Minibinder design against an Akkermansia tetratricopeptide repeat protein

Target sequence: GNAEAQRRLGYCYFWGEGIREDKQEAVKWYRLAADQGNAEAQRRLGYFYFWGEGIREDKQEAVKWYRLAADQGNAEAQWRLGDCYFFGHGVGKNKREAVNWYFLSAEKGNAEAQRRLGACFYFGHGVAKNRQEAIRWYRLAAEQGNSVAISMLKKLGVM

Starting binder: SSRRDLEEIVKKFLDFYKYVKEERERARRSRDRRERRRIRRELIRLAEALAKQVVEYLIKAERDEDHEVGDRLTELLFYVDWILSSLR

The two are predicted to dock like this:
């Protein structure tokens, strides 16, 4: 019944921590936790559906679970949902919607989202091109060690 | 040329993507946790190297004002980053 305990058991089955690894069993435990609203379990279940890990791949189902986690403020789910909109995985392609999700995640300090938002401003994806805004977001990601952001800043001569 | 750069890096990405799928399948069947961790680390290393190269080509395409190539490289970078994040 305890969602956090169910999530942790899913983790143990997924990685084989203290028990034999069984990804199908991991998905079952993550699903129980996700059904109870555990945001981290919802994010992980989205990952399993997206890649077909322990369950048949279903990108539409992945988006549903990512959205539930993203609506609860899970930063990784937010940028992963953004990617789904950016590329049209399991939803219609919509770069403006992608930027909105990246922004929410980036504001929480997620380096992957900050790097993505930087790229969106640099190349004008879903927002008007803005080099200074792009550099600002790339710097935040680079300060967290994001190697792509670091490489971009070096190539732009601002690092 | 930026078009040749794009063709080269797309081929590298497709080879990498195929390799990721094969190694994840091999890891899924493996009972050896040390082998699975080693596979994951190697895939991360390769993804990071590929992302860095894509960024180099992106900046060149932007400087050359090749918007079509730039758009394609941007999509590729997001795919590489997405795979990289899924491995972590």
């Amino acid at each position: 019944g305890n969602a956090e305990a169910q999530r942790r058991l899913g983790y143990c089955y997924f990685w084989g921590e203290g028990i034999r690894e069984d990804k199908q069993e991991a998905v079952k435990w993550y699903r129980l936790a996700a059904d109870q609203g555990n945001a981290e379990a919802q994010r992980r279940l989205g990952y399993f559906y997206f890649w077909g890990e322990g369950i048949r791949e279903d990108k539409q189902e992945a988006v549903k679970w990512y959205r539930l986690a993203a609506d609860q403020g899970n930063a990784e789910a937010q940028w992963r949902l953004g990617d789904c909109y950016f590329f049209g995985h399991g939803v219609g392609k919509n770069k403006r919607e992608a930027v909105n999700w990246y922004f929410l995640s980036a504001e929480k300090g997620n380096a992957e989202a900050q790097r993505r938002l930087g790229a969106c401003f640099y190349f004008g994806h879903g927002v008007a091109k803005n080099r200074q805004e792009a550099i600002r977001w790339y710097r935040l990601a680079a300060e967290q060690g994001n190697s792509v952001a670091i490489s971009m800043l070096k190539k732009l001569g601002v690092m | 040329s930026s078009r040749r750069d794009l063709e080269e890096i797309v081929k590298k990405f497709l080879d990498f993507y195929k390799y990721v799928k094969e190694e994840r399948e091999r890891a899924r069947r493996s009972r050896d946790r040390r082998e699975r961790r080693r596979i994951r680390r190697e895939l991360i290393r390769l993804a990071e190297a590929l992302a860095k190269q894509v960024v180099e080509y992106l900046i060149k395409a932007e400087r050359d004002e090749d918007h079509e190539v730039g758009d394609r490289l941007t999509e590729l970078l997001f795919y590489v980053d997405w795979i990289l994040s899924s491995l972590r």

Every structure and every effect on binding described here is computed, not measured.

1. Arg31→Asn, Ala51→Lys, Leu58→Trp and Ile83→Val together are a step backward from the starting design in predicted binding. In that design, binder Leu58 rests against target Phe123, Ala51 and Ile83 only graze the target, and Arg31 sits near the like-charged target Arg20. The variant cannot be placed reliably, so crowding by the larger Trp or Lys is only a guess.

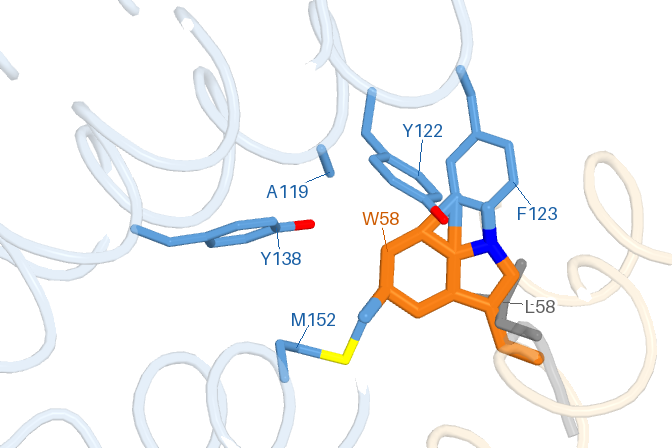
Leu58→Trp near target Tyr122, Phe123 and Met152, with the old side chain gray, the new one orange and target residues blue. Only one of the repeated predictions is pictured each time, with dashes for its possible hydrogen bonds; only those that persist from model to model count as bonds in the text.

2. According to the prediction, Lys21→Arg makes the binder about as good at holding the target as before. Lys21, on the first helix, has no consistent target contact, and Arg keeps its charge. The variant's placement is uncertain, and the starting design remains the incumbent.

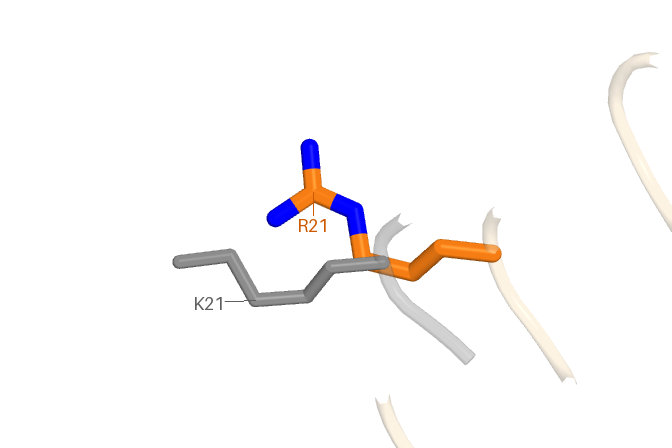
Lys21→Arg, with no target residue close enough to draw.

3. Flag on Arg24→Tyr, Arg36→His, Val55→Trp and Leu58→Met: a predicted affinity loss. The two arginines form salt bridges with target Glu53 and Glu21, respectively, which Tyr and a mostly neutral His are ill suited to keep. Trp also adds bulk where Val55 meets target Ser151 and Met152. No dependable complex emerges to separate these possibilities.

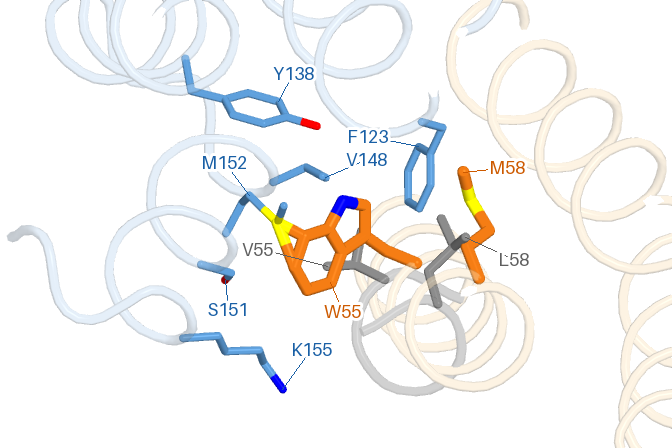
Val55→Trp and Leu58→Met near target Phe123, Val148, Ser151 and Met152.

4. Should the binder carry Arg24→Lys, Arg33→Tyr, Ala51→Phe and Asp81→Asn, its affinity is expected to fall. Asp81, on the third helix, pairs with target Arg115 while lying near target Glu112, so neutral Asn removes an attraction along with a repulsion. Phe adds a ring where Ala51 just reaches target Val148. The variant's position is unresolved, and no single mutation can be blamed.

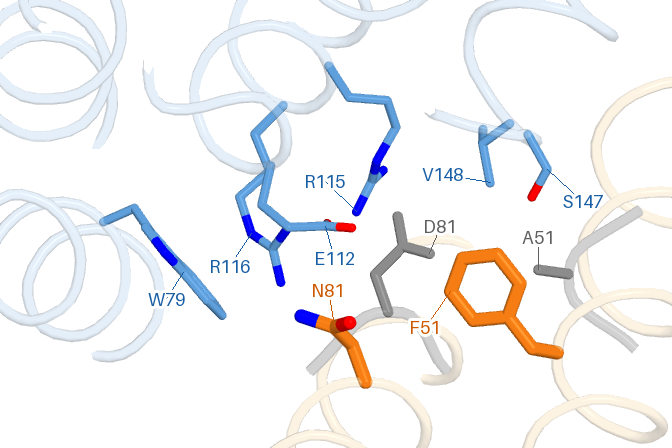
Asp81→Asn and Ala51→Phe near target Glu112, Arg115, Arg116 and Val148.

5. Should Val55→Asn and Asp81→Glu be made, recognition of the target is predicted to improve greatly. Glu81 forms salt bridges with target Arg115 and Arg116, where Asp reached only Arg115, plausibly because Glu is one carbon longer. On the second helix, Asn55 lies against target Val148 instead of Ser151 and Met152. Elsewhere, binder Arg28 gains a salt bridge to target Glu21, and binder Arg24 loses its bridge to target Glu53. The mutations share the credit, and this variant becomes the incumbent.

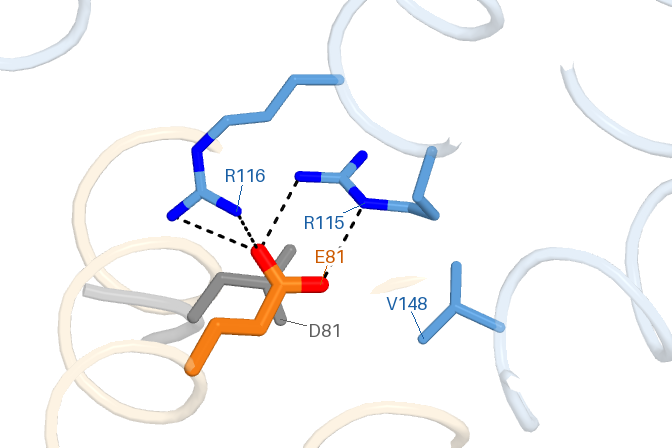
Asp81→Glu with target Arg115, Arg116 and Val148.

6. For the variant with Trp82→Asp and Ser85→Asn, predicted affinity falls relative to the incumbent. Trp82 nestles among target Phe50, Trp51, Tyr66, Trp79 and Arg80 and hydrogen-bonds to target Asp83. Asp in its place gains a salt bridge to Arg80 and a hydrogen bond to Trp51, while Asn85 hydrogen-bonds to target Glu76 instead of Arg80. These polar links probably cannot replace a large ring in an aromatic pocket.

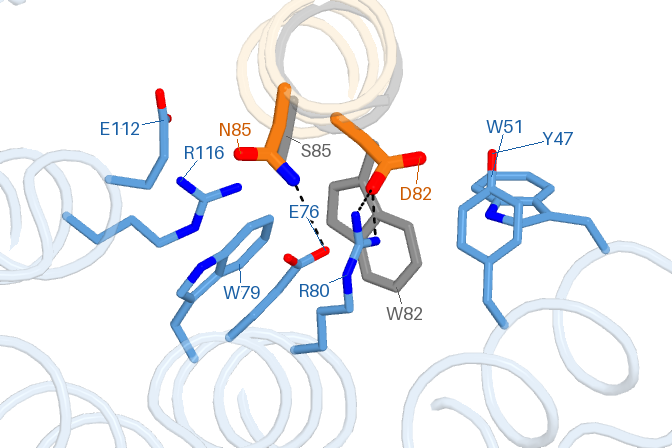
Trp82→Asp and Ser85→Asn near target Trp51, Glu76, Trp79 and Arg80.

7. In terms of predicted binding, Thr74→Val with Tyr79→Ala is a step back from the incumbent. Val74 keeps Thr's contact with target Phe86, whereas Ala79 loses Tyr's light touch on target Trp51 and His89. The missing ring may matter, but such small contact changes do not fully explain the result.

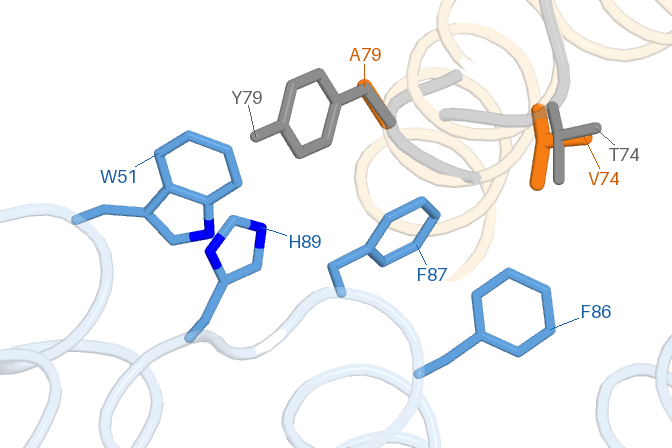
Thr74→Val and Tyr79→Ala near target Trp51, Phe86, Phe87 and His89.

8. According to the prediction, Glu48→Asn, Asn55→Tyr, Glu62→Met and Tyr79→Asn make the binder far worse at holding the target. In the incumbent, Asn55 meets target Val148 and Glu62 meets target Phe123, while the other two positions make only glancing contact. Tyr may be too large at 55, but the model finds no trustworthy arrangement in which to check this.

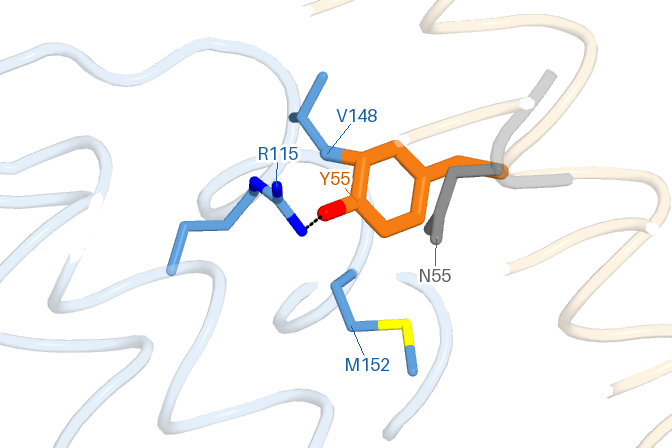
Asn55→Tyr near target Arg115, Val148 and Met152.

9. Flag on Leu58→Phe and Glu75→Val: a computed drop in affinity. Phe58 keeps target Phe123 and adds Met152. Val75 touches target Phe86 as well as Phe87, but cannot make Glu's hydrogen bond to target His89. The binder shifts, and its Arg36 takes over from Arg28 in pairing with target Glu21. The added nonpolar contact apparently does not offset the lost hydrogen bond or the displacement.

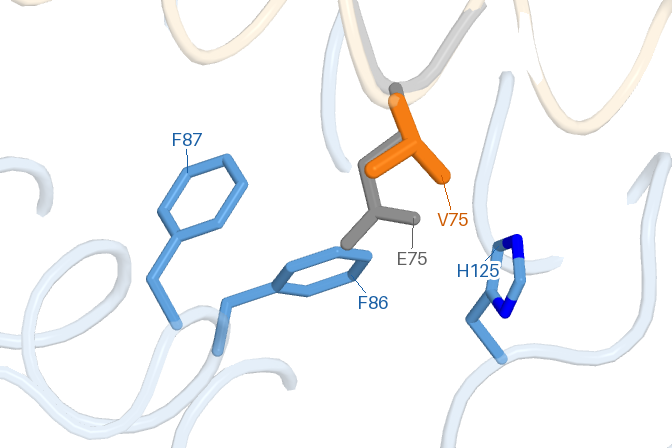
Glu75→Val near target Phe86, Phe87 and His125, with the old binder laid onto the new pose.

10. Should the binder carry Leu58→His and Glu62→Gln, its modelled affinity falls steeply. Both original residues lean on target Phe123 from successive turns of the second helix. A more polar His may suit that ring less well than Leu, and Gln removes a charge. With no reliable placement of the variant, the cause stays open.

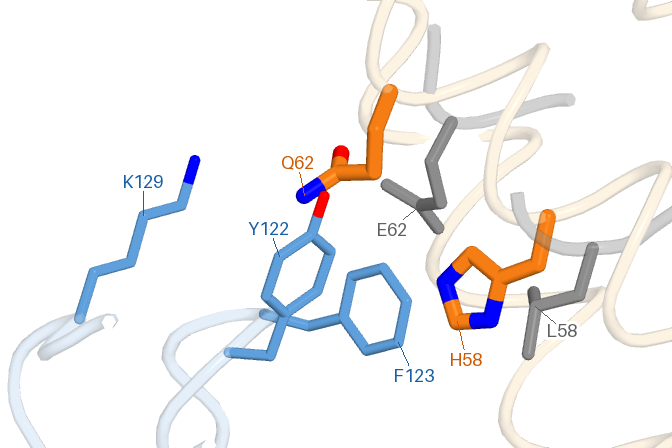
Leu58→His and Glu62→Gln near target Tyr122, Phe123 and Lys129.

11. Should Ala51→Val, Lys52→Gln, Glu75→Met and Phe78→Ala be made, recognition is expected to deteriorate sharply. Met cannot reproduce Glu75's hydrogen bond to target His89, and Ala removes the ring that sits among target Asp83, Phe86, Phe87 and Arg116. Positions 51 and 52 only brush the target around Val148. The modelled complex is too uncertain to show which change matters.

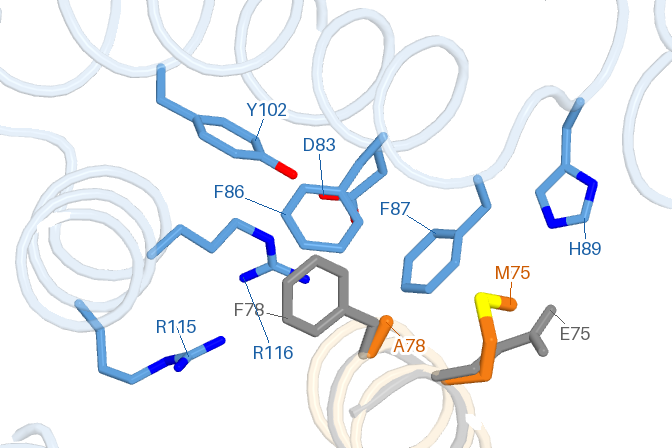
Phe78→Ala and Glu75→Met near target Phe86, Phe87, His89 and Arg116, with the variant laid onto the earlier design's pose.

12. For the Phe78→Val variant, predicted affinity stays about level. Val keeps target Asp83 and Phe87 but loses Phe86 and Arg116, while binder Arg24 gains contact with target Trp15. A smaller hydrophobic side chain seems sufficient here, so losing the ring need not be what hurt in round 11. The incumbent keeps Phe78.

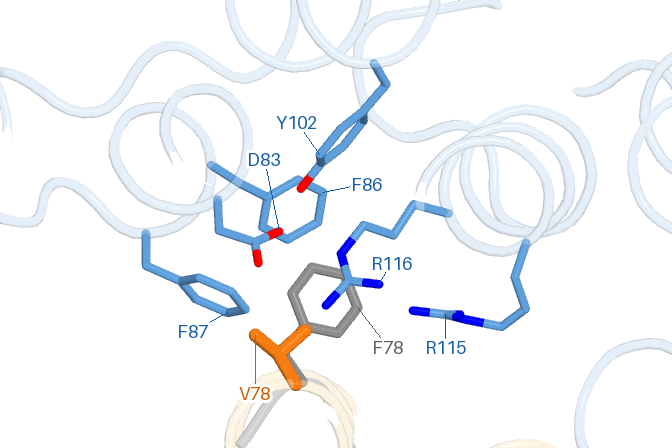
Phe78→Val near target Asp83, Phe86, Phe87 and Arg116.

13. In terms of predicted binding, Arg28→Ala, Glu56→Asp, Glu62→Tyr and Leu87→Met are an improvement over the incumbent. Ala28 gives up the salt bridge to target Glu21 but escapes the like charge of target Lys23. Asp56 forms a salt bridge with target Lys155, which Glu hardly reached. Tyr62 keeps the contact with target Phe123, now ring against ring, and position 87 still has no regular target partner. Any of these could contribute, and all four are carried forward.

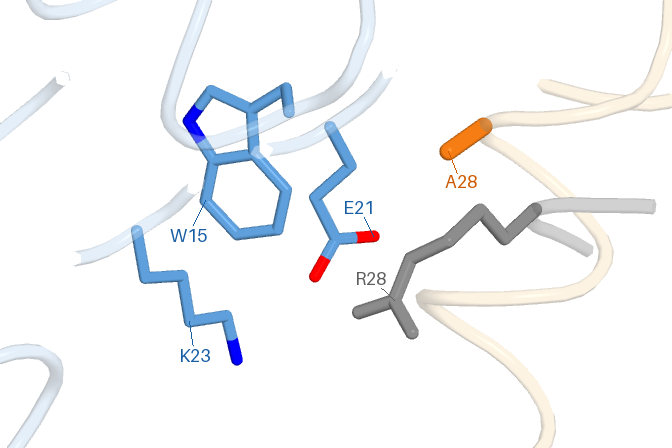
Arg28→Ala near target Trp15, Glu21 and Lys23.

14. According to the prediction, Asn55→Ile, Leu58→Arg, Trp82→Tyr and Ser86→Tyr leave the binder much less able to hold the target. Arg brings a charge to Leu58's place beside target Phe123, Tyr82 offers the aromatic pocket a smaller ring, and Tyr86 adds bulk where Ser meets target Tyr47. Ile55 removes a polar group beside target Val148. Each is a possible cause, since the variant has no credible docked position.

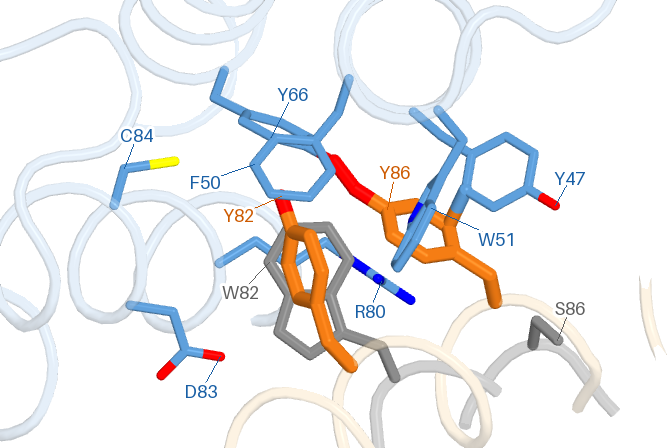
Trp82→Tyr and Ser86→Tyr near target Tyr47, Phe50, Trp51, Tyr66 and Asp83.

15. Flag on Asn55→Met: a large predicted affinity loss. Met keeps target Val148 and adds Met152, but the third helix loses contacts: Glu75 with target His89, Phe78 with target Asp83, and Trp82 with target Trp79. A longer nonpolar side chain may therefore disturb how the whole binder sits. The variants with Trp, Tyr or Ile here also fared poorly, though each had other mutations.

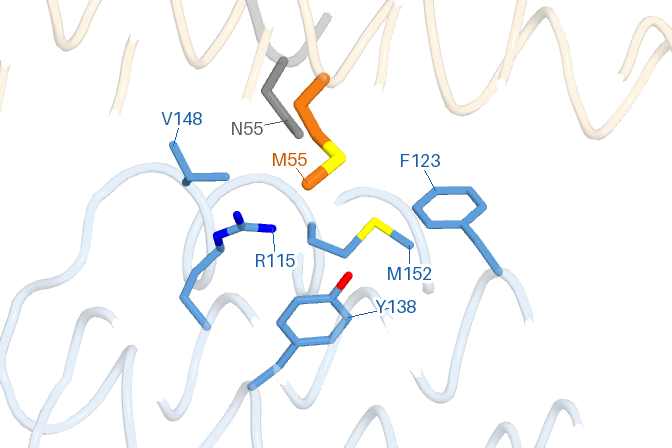
Asn55→Met near target Arg115, Phe123, Val148 and Met152.

16. Should the binder carry Arg40→Lys, its affinity is expected to hold roughly steady. Neither side chain makes a lasting target contact from this spot on the second helix, and the positive charge is preserved. The incumbent keeps Arg40.

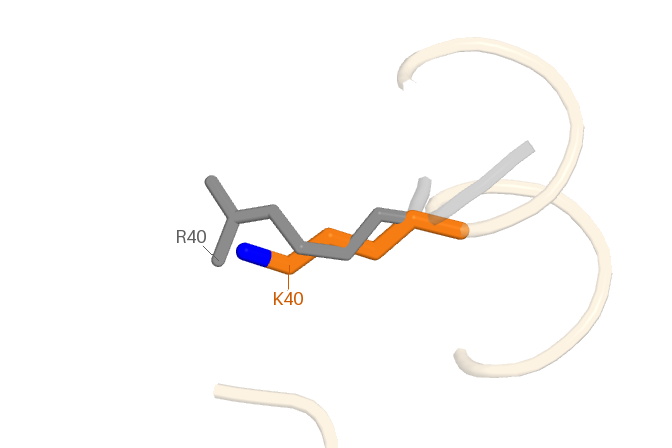
Arg40→Lys, with no target residue near enough to show.

17. Should Lys52→Val be made, predicted recognition of the target improves. Lys52 lies against target Ser151 without forming a salt bridge, whereas Val settles against target Ser147 and Val148. A compact hydrophobic group plausibly suits this uncharged patch better than a long, charged one. Binder Arg36 also gains a salt bridge to target Glu17, and the mutation is kept.

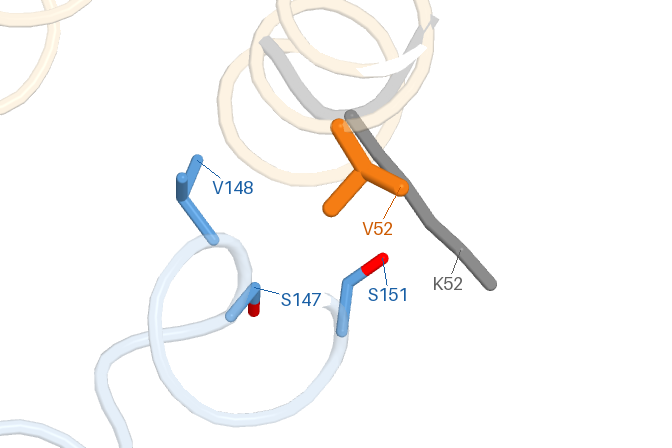
Lys52→Val with target Ser147, Val148 and Ser151.

The best design overall comes from round 17 and carries Arg28→Ala, Lys52→Val, Val55→Asn, Glu56→Asp, Glu62→Tyr, Asp81→Glu and Leu87→Met. Its predicted binding is far better than that of the starting design, and its interface is modelled with confidence.

Final binder: SSRRDLEEIVKKFLDFYKYVKEERERAARSRDRRERRRIRRELIRLAEALAVQVNDYLIKAYRDEDHEVGDRLTELLFYVEWILSSMR

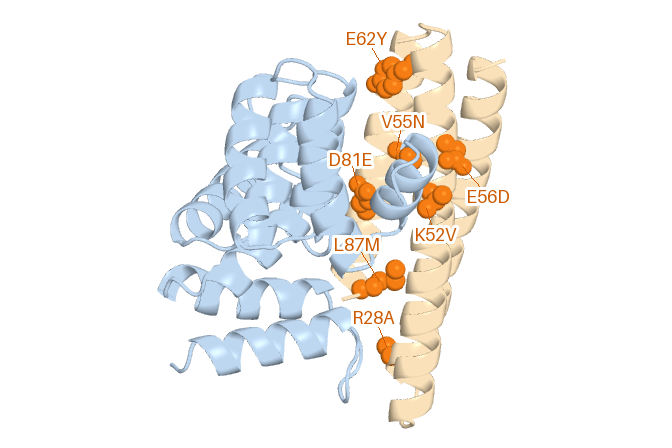
The whole final complex, with the target pale blue, the binder pale orange and side chains that differ from the start as orange spheres.

The predictions favor a binder whose third helix sets Trp82 into the aromatic pocket of target Tyr47, Phe50, Trp51, Tyr66 and Trp79. Beside it, they favor Glu81, which reaches target Arg115 and Arg116 despite the nearby Glu112, and Glu75, which hydrogen-bonds to target His89. Binder position 78 takes Phe or Val against target Phe87. Tyr79 lies against target Phe50 and Trp51, and the small Ser85 and Ser86 border the pocket.

On the second helix, the favored design has compact Val52 and small, polar Asn55 against target Val148, Asp56 paired with target Lys155, and Leu58 and Tyr62 against target Phe123. Of the adopted mutations, only Lys52→Val is tested alone, so support for the others comes from combinations.

The clearest thing to avoid is Met at binder position 55, and other large nonpolar residues there are suspect. Every variant that replaces Leu58, Glu75, Tyr79 or Trp82 is also predicted to bind less well, although always alongside other mutations. Swapping Lys and Arg at 21 or 40 offers no evident benefit, and the predictions do not reward added contact at one position when it comes at the expense of contacts elsewhere.